Client: The target is an OmpH family outer membrane protein: MRTRLWLALFAAAPLLATGCARHHSQIAVVNVASLEQSWPKFQNYANQLQANFVAIRDSKLKPDEKRRQFAQLSQQSLRWQNEVSNDVRGAVQNIASQRNYQIVVTRQGVAFGGEDITDDVKAALKIPLTSPSPGSTK

The starting nanobody, numbered sequentially along its chain, is: QVQLVESGGGLVQPGGRLRLSCAASGFTYGFRFVQWYRQSPGTERELVAAILTLFGITDYGDSVKGRFTISRDNAKTTVYLEMNSLKPEDTATYYCSAMYGEDQYWGRGTQVTVSS

Structure prediction before any mutation:
Amino acid sequence: MRTRLWLALFAAAPLLATGCARHHSQIAVVNVASLEQSWPKFQNYANQLQANFVAIRDSKLKPDEKRRQFAQLSQQSLRWQNEVSNDVRGAVQNIASQRNYQIVVTRQGVAFGGEDITDDVKAALKIPLTSPSPGSTK
Amino acid sequence: QVQLVESGGGLVQPGGRLRLSCAASGFTYGFRFVQWYRQSPGTERELVAAILTLFGITDYGDSVKGRFTISRDNAKTTVYLEMNSLKPEDTATYYCSAMYGEDQYWGRGTQVTVSS
């Protein structure tokens, strides 16, 4: 019930003429842990990295070759992390542009406040939404 | 330039616990692939635990599985080895190692002695 106060503040803000009477935060929040937990692509990459790690560990390779294989695994994890980070950044940039957010932060650095756009990011990336009702299908 | 410093070793009774720390400096892009090794005199260095931090991948040697836990702090500059239910055969020098590019970096080691 503070929409009138915020509307007045927006009108007094430096020069920005908003075409819509929107009563929302200029800050959005994304829960990255929630994305990762529900994201089949992320889980598939994690599972492949785990399997490859175990295969290298249990191999009869000489120590130098094991080290090279672990280095390759580490590089693959970086490439996949960059890919998934770029996916999230692209979805976040699109949502922020459409809704005029000035800043999007992760949930971990926020004590309170901000609009939570986690489900919107999931929808944009085709990540299954998890909800108590109707529940997620796996 | 790149440095790894272990700490937290010491003398402990059988059944006791210790927490080892591996602090990193000089890593430009974080602390991504970290391993704990141990070595007793007259033996080869053995892999104890590993963490690949980008996807939360952890793994353990058979002799420590269920007793040891590897983790990373939220600051992403320190990796821990929590050691529970310690046995005399866990007595060794424990080394932190990290992969950065194709290079492997080592700490100086920290001594763990399990004795009554």

Consultant: All structures and binding outcomes here are computational estimates, and none has been measured.

Client: What does the binder swap Met99Phe do? In CDR3, Met99 rests against the target's Arg67 and Ala71.

Consultant: Predicted affinity is higher, so this becomes the working design. Phe99 keeps those partners and adds target Phe70, probably benefiting from ring-against-ring packing, although binder Leu52 loses touch with target Ser74.

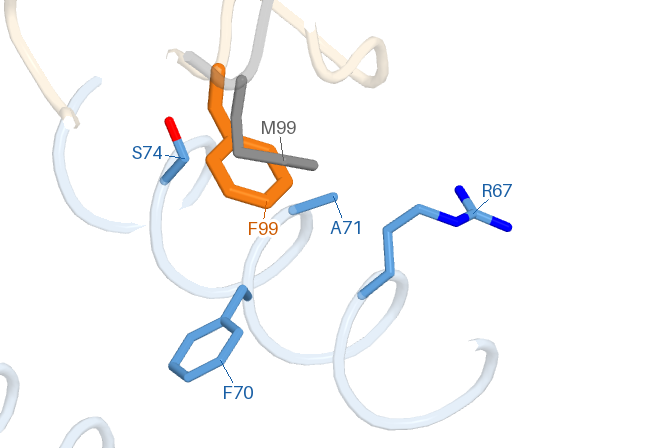
Met99Phe, with the old side chain gray, the new one orange, and target Arg67, Phe70, Ala71 and Ser74 blue. The close-ups each come from a single predicted structure, whose polar contacts are dashed; the discussion ignores those that don't recur across predictions.

Client: What about Arg32Phe, Phe33Val and Asp59Glu together? In CDR1, Arg32 touches target Leu78, and Phe33 meets Phe53, Phe70 and Ser74. In CDR2, Asp59 lies against target Phe53 and forms a salt bridge with Arg57.

Consultant: The variant has lower predicted affinity and is set aside. Phe32 still touches Leu78, and Glu59 keeps the salt bridge while adding target Val54 and a hydrogen bond to Gln50. The small Val33 no longer reaches Phe70, a plausible cost, though no swap is isolated.

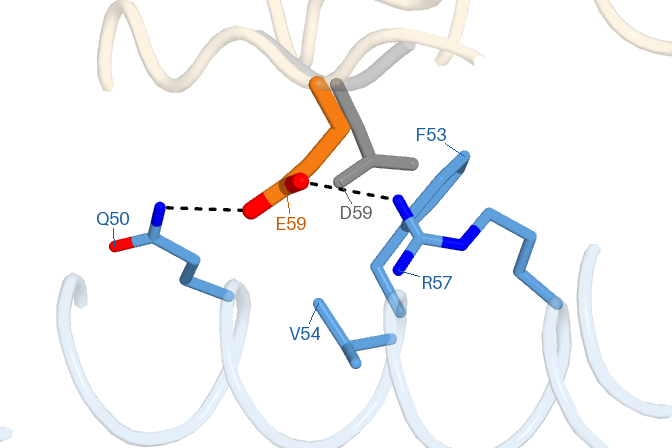
Asp59Glu beside target Gln50, Phe53, Val54 and Arg57.

Client: And Phe33Leu, Leu52Phe and Ile57Ser? Phe33 sits against target Phe53, Phe70 and Ser74. In CDR2, Leu52 touches target Leu49 and Ser77, and Ile57 touches Leu49 and Gln50.

Consultant: Together they give higher predicted affinity, and all three carry forward. Leu33 keeps the same partners, Phe52 adds target Phe53 and Leu73, and Ser57 gives up Leu49 but hydrogen-bonds to the backbone of target Ala46. The ring at 52 may fill this hydrophobic surface better, but the credit belongs to the combination.

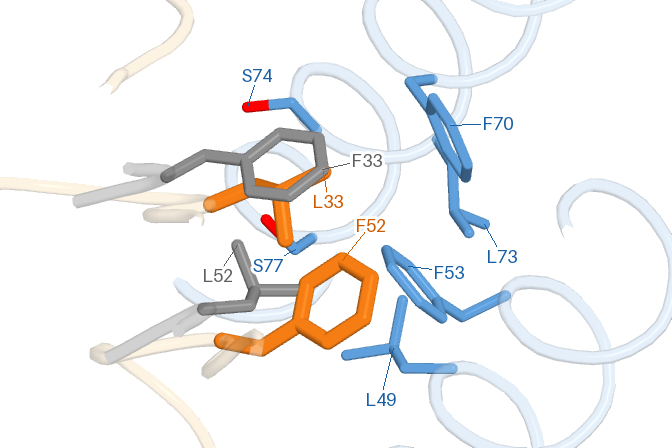
Phe33Leu and Leu52Phe among target Leu49, Phe53, Phe70, Leu73, Ser74 and Ser77.

Client: Suppose Leu33His comes with Asp59Glu. Leu33 contacts target Phe53, Phe70 and Ser74, while Asp59 touches Phe53 and pairs with Arg57.

Consultant: Predicted affinity is lower, and the working design stands. His33 has the same neighbours, and Glu59 again keeps the salt bridge and adds Gln50 and Val54. Polar histidine may suit the target's phenylalanines poorly, though glutamate, present in both losing variants so far, could also be responsible.

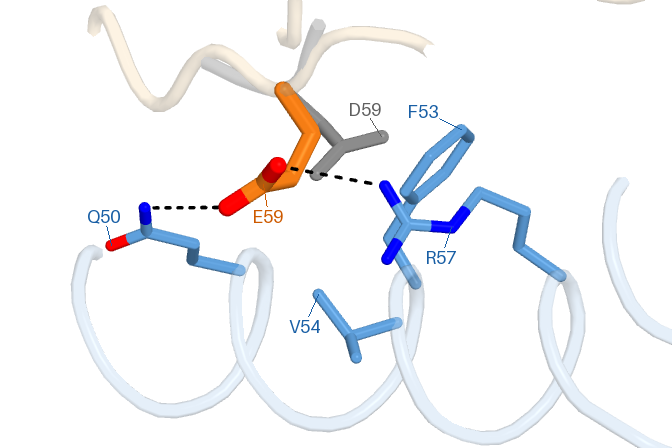
Asp59Glu with target Gln50, Phe53, Val54 and Arg57 around it.

Client: How does Leu33Thr fare alone, at that same spot against Phe53, Phe70 and Ser74?

Consultant: Its predicted affinity is far lower, so leucine stays. No reliable binding arrangement emerges, leaving no new contacts to interpret. Threonine is shorter and more polar, and presumably covers the aromatic patch poorly.

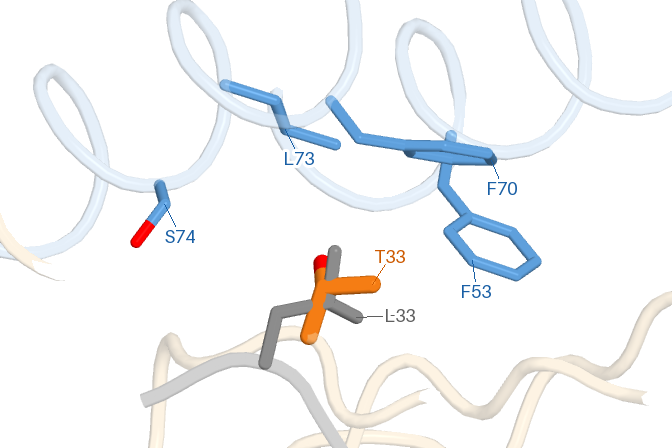
Leu33Thr with target Phe53, Phe70, Leu73 and Ser74.

Client: What happens with Tyr100Ala? This CDR3 tyrosine has no consistent contact with the target.

Consultant: Predicted affinity is about the same, and the swap is not kept. Alanine makes no lasting contact either, which suggests the ring contributes little to the interface.

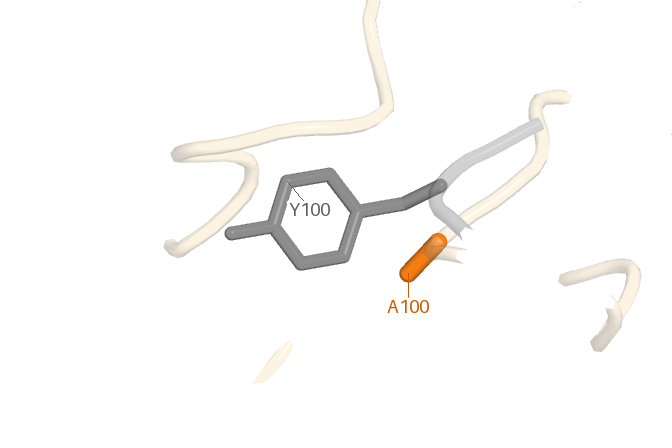
Tyr100Ala, with no target residue near enough to draw.

Client: Take Ala50Ile with Phe52Met, both in CDR2. Ala50 touches target Phe53, and Phe52 lies against Leu49, Phe53, Leu73 and Ser77.

Consultant: That pair is dropped, with far lower predicted affinity. The binder cannot be placed on the target with confidence. Isoleucine may crowd a space suited to alanine, or flexible methionine may be a poor substitute for the flat ring; the two effects cannot be separated.

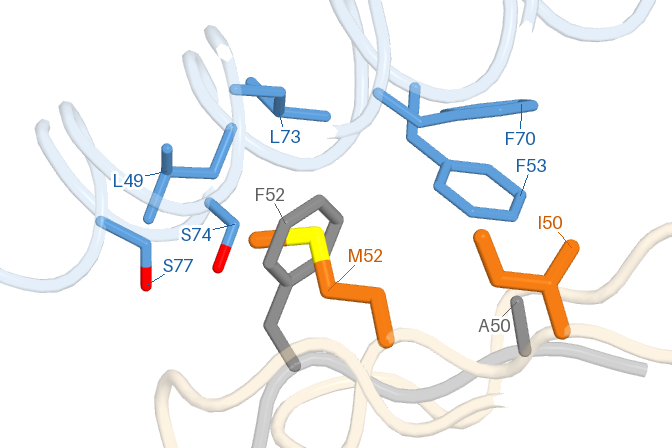
Phe52Met and Ala50Ile with target Leu49, Phe53, Phe70 and Leu73.

Client: And Asp59Tyr by itself? The aspartate touches target Phe53 and makes the salt bridge to Arg57.

Consultant: Predicted affinity comes out far lower, so Asp59 remains. The binder sits differently, with Tyr59 against target Phe53, Arg57, Lys66 and Phe70, and the salt bridge is gone. Lost charge and added bulk are both likely causes. Touching more residues need not improve a design.

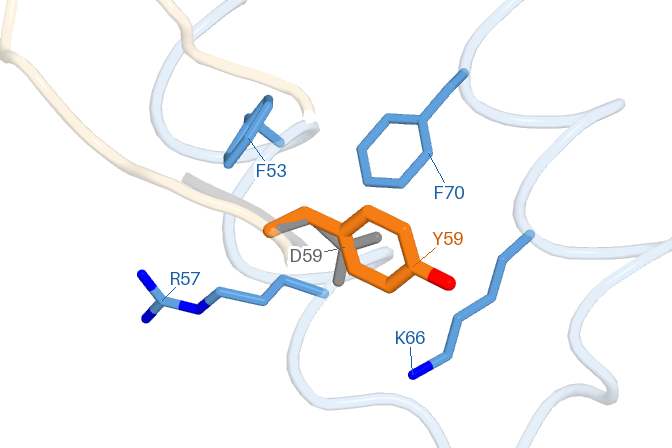
Asp59Tyr, with the old binder laid onto the new pose, near target Phe53, Arg57, Lys66 and Phe70.

Client: What of Phe55Ile plus Gly101Lys? In CDR2, Phe55 nestles among target Phe42, Tyr45, Ala46, Leu49, Ser77, Trp80 and Gln81. In CDR3, the Gly101 backbone hydrogen-bonds to target Gln75.

Consultant: Neither is kept, because predicted affinity is far lower. Ile55 reaches only Phe42, Ala46 and Leu49, while Lys101 loses the hydrogen bond and just grazes Ala71 and Gln75. Underfilling the aromatic pocket seems the likeliest cause, but lysine may contribute.

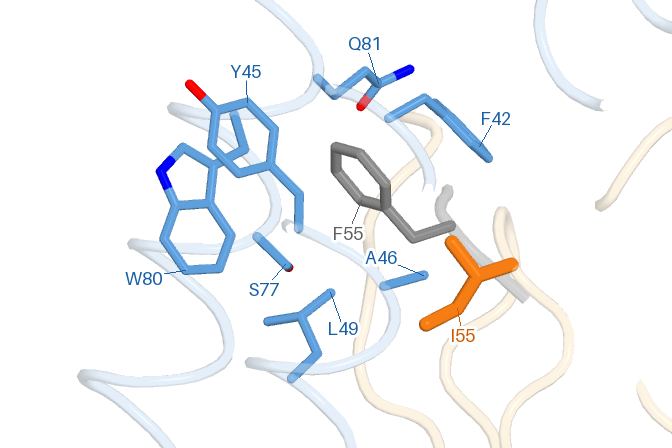
Phe55Ile amid target Phe42, Tyr45, Ala46, Leu49, Ser77, Trp80 and Gln81.

Client: How about Arg32Gln and Gly101Thr? Arg32 leans on target Leu78, and Gly101 has that bond to Gln75.

Consultant: There is little change in predicted affinity, so the working design holds. Gln32 keeps Leu78, adds target Ser74 and hydrogen-bonds to Ser77 and Gln81. Thr101 loses its backbone bond and only brushes Ala71 and Gln75. Gains and losses may cancel, or neither may matter much.

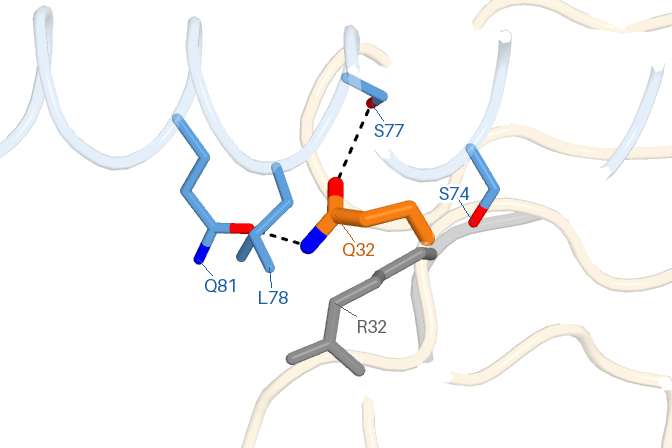
Arg32Gln beside target Ser74, Ser77, Leu78 and Gln81.

Client: What does Ser57Thr do? Ser57 touches target Gln50 and hydrogen-bonds to the Ala46 backbone.

Consultant: Predicted affinity is essentially level, and serine stays. Thr57 keeps Gln50 without the hydrogen bond, and binder Asp59 loses its close packing against target Arg57. Neither interaction therefore looks decisive.

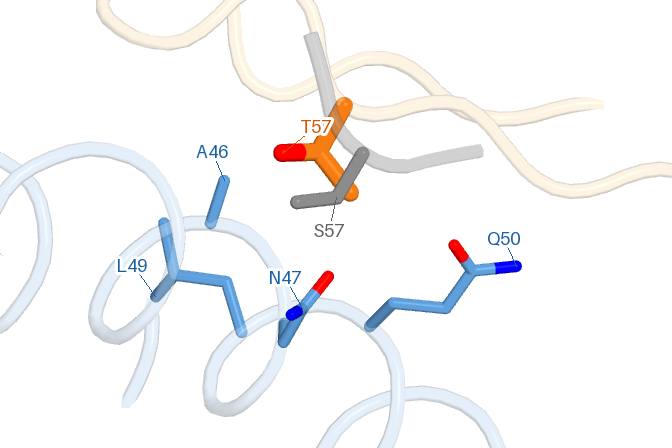
Ser57Thr near target Ala46, Asn47, Leu49 and Gln50.

Client: Consider Arg32Gly with Thr53Pro. Arg32 touches target Leu78, while the binder's Thr53, in CDR2, has no stable target contact.

Consultant: Predicted affinity is higher, making this the working design. Gly32 trades the Leu78 contact for a backbone hydrogen bond to target Ser77, which binder Phe52 stops touching. Pro53 has no regular partner either. Glycine may let the backbone approach more closely, and proline may stiffen CDR2, but their shares are unknown.

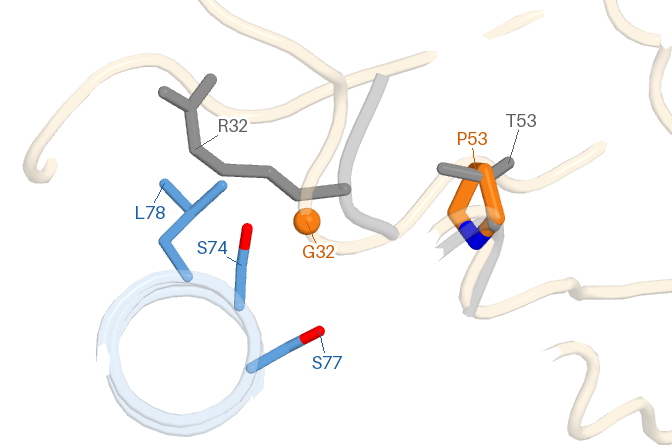
Arg32Gly and Thr53Pro with target Ser74, Ser77 and Leu78.

Client: And Tyr29Asp with Phe99Tyr? Tyr29, in CDR1, skims target Met1 and Leu78, and Phe99 now rests on Phe70, Ala71 and Ser74.

Consultant: The variant has similar predicted affinity and is not adopted. Asp29 only grazes Leu78, and Tyr99 keeps the same partners, so the ring probably does the same job with an added hydroxyl.

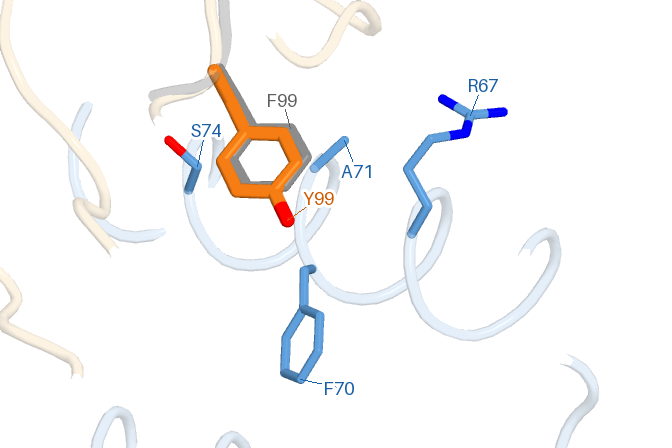
Phe99Tyr beside target Arg67, Phe70, Ala71 and Ser74.

Client: What about Tyr29Trp and Gly30Leu in CDR1? Both old residues lightly touch target Leu78, and Tyr29 also skims Met1.

Consultant: Predicted affinity hardly moves, leaving the working design as it is. Trp29 finds no consistent partner and Leu30 only brushes Leu78. These positions seem too peripheral for extra hydrophobic bulk to help.

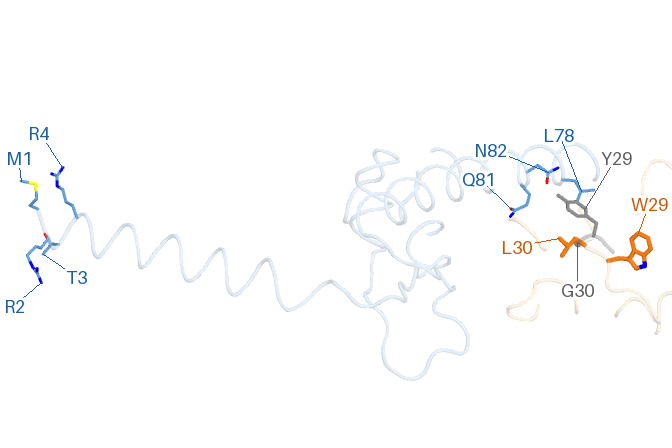
Tyr29Trp and Gly30Leu with target Met1, Arg4, Leu78 and Gln81.

Client: How do Tyr29Ser, Gly32Asp and Phe99Trp fare? Tyr29 skims target Met1 and Leu78, Gly32 bonds to Ser77, and Phe99 meets Phe70, Ala71 and Ser74.

Consultant: They leave predicted affinity about the same and are not carried forward. Ser29 has no lasting contact, Asp32 exchanges the backbone bond for contact with target Ser74 and Leu78, and Trp99 adds Arg67. Nearby, target Ser74 hydrogen-bonds to the backbone of binder Gly101 instead of Leu33. These and other shifts may offset one another.

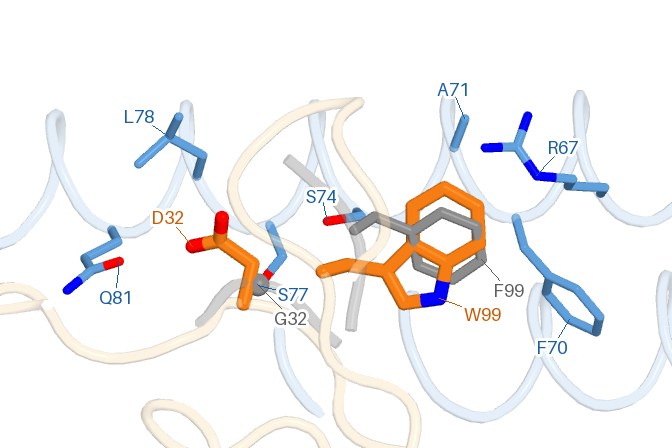
Phe99Trp and Gly32Asp with target Arg67, Phe70, Ala71, Ser74, Ser77 and Leu78.

Client: Which design is best overall?

Consultant: The one carrying Arg32Gly, Phe33Leu, Leu52Phe, Thr53Pro, Ile57Ser and Met99Phe, whose predicted affinity is far higher than the starting design's: QVQLVESGGGLVQPGGRLRLSCAASGFTYGFGLVQWYRQSPGTERELVAAIFPLFGSTDYGDSVKGRFTISRDNAKTTVYLEMNSLKPEDTATYYCSAFYGEDQYWGRGTQVTVSS

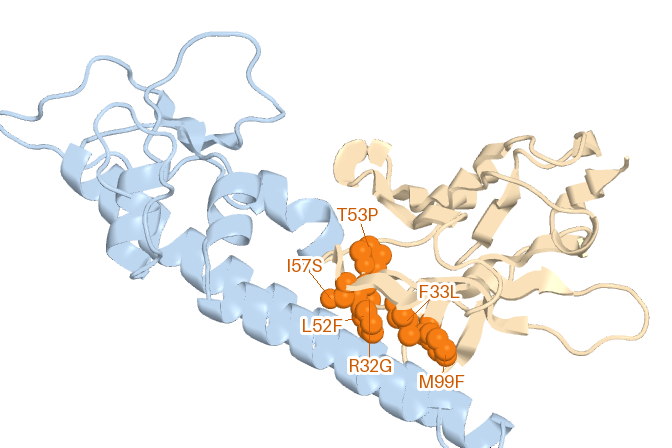
The whole final complex, with the target pale blue, the binder pale orange and side chains that differ from the start as orange spheres.

Client: So what does this target want from a binder?

Consultant: The predictions favor hydrophobic and aromatic side chains laid across its helices. Binder Phe55 fills the pocket by target Phe42, Tyr45 and Trp80. Binder Leu33, Phe52 and a small Ala50 cover the patch around target Phe53. Position 99 favors an aromatic ring against target Phe70, with tyrosine and tryptophan apparently tolerated alongside other swaps.

Around that core, they favor binder Asp59 paired with target Arg57, and Gly32 together with Pro53. Binder positions 29, 30 and 100 look permissive, and 57 accepts serine or threonine.

They argue most directly against threonine at 33 and tyrosine at 59. Valine or histidine at 33, glutamate at 59, isoleucine at 50, lysine at 101 and removing the ring at 52 or 55 also look risky, though each appears only in combination with other swaps.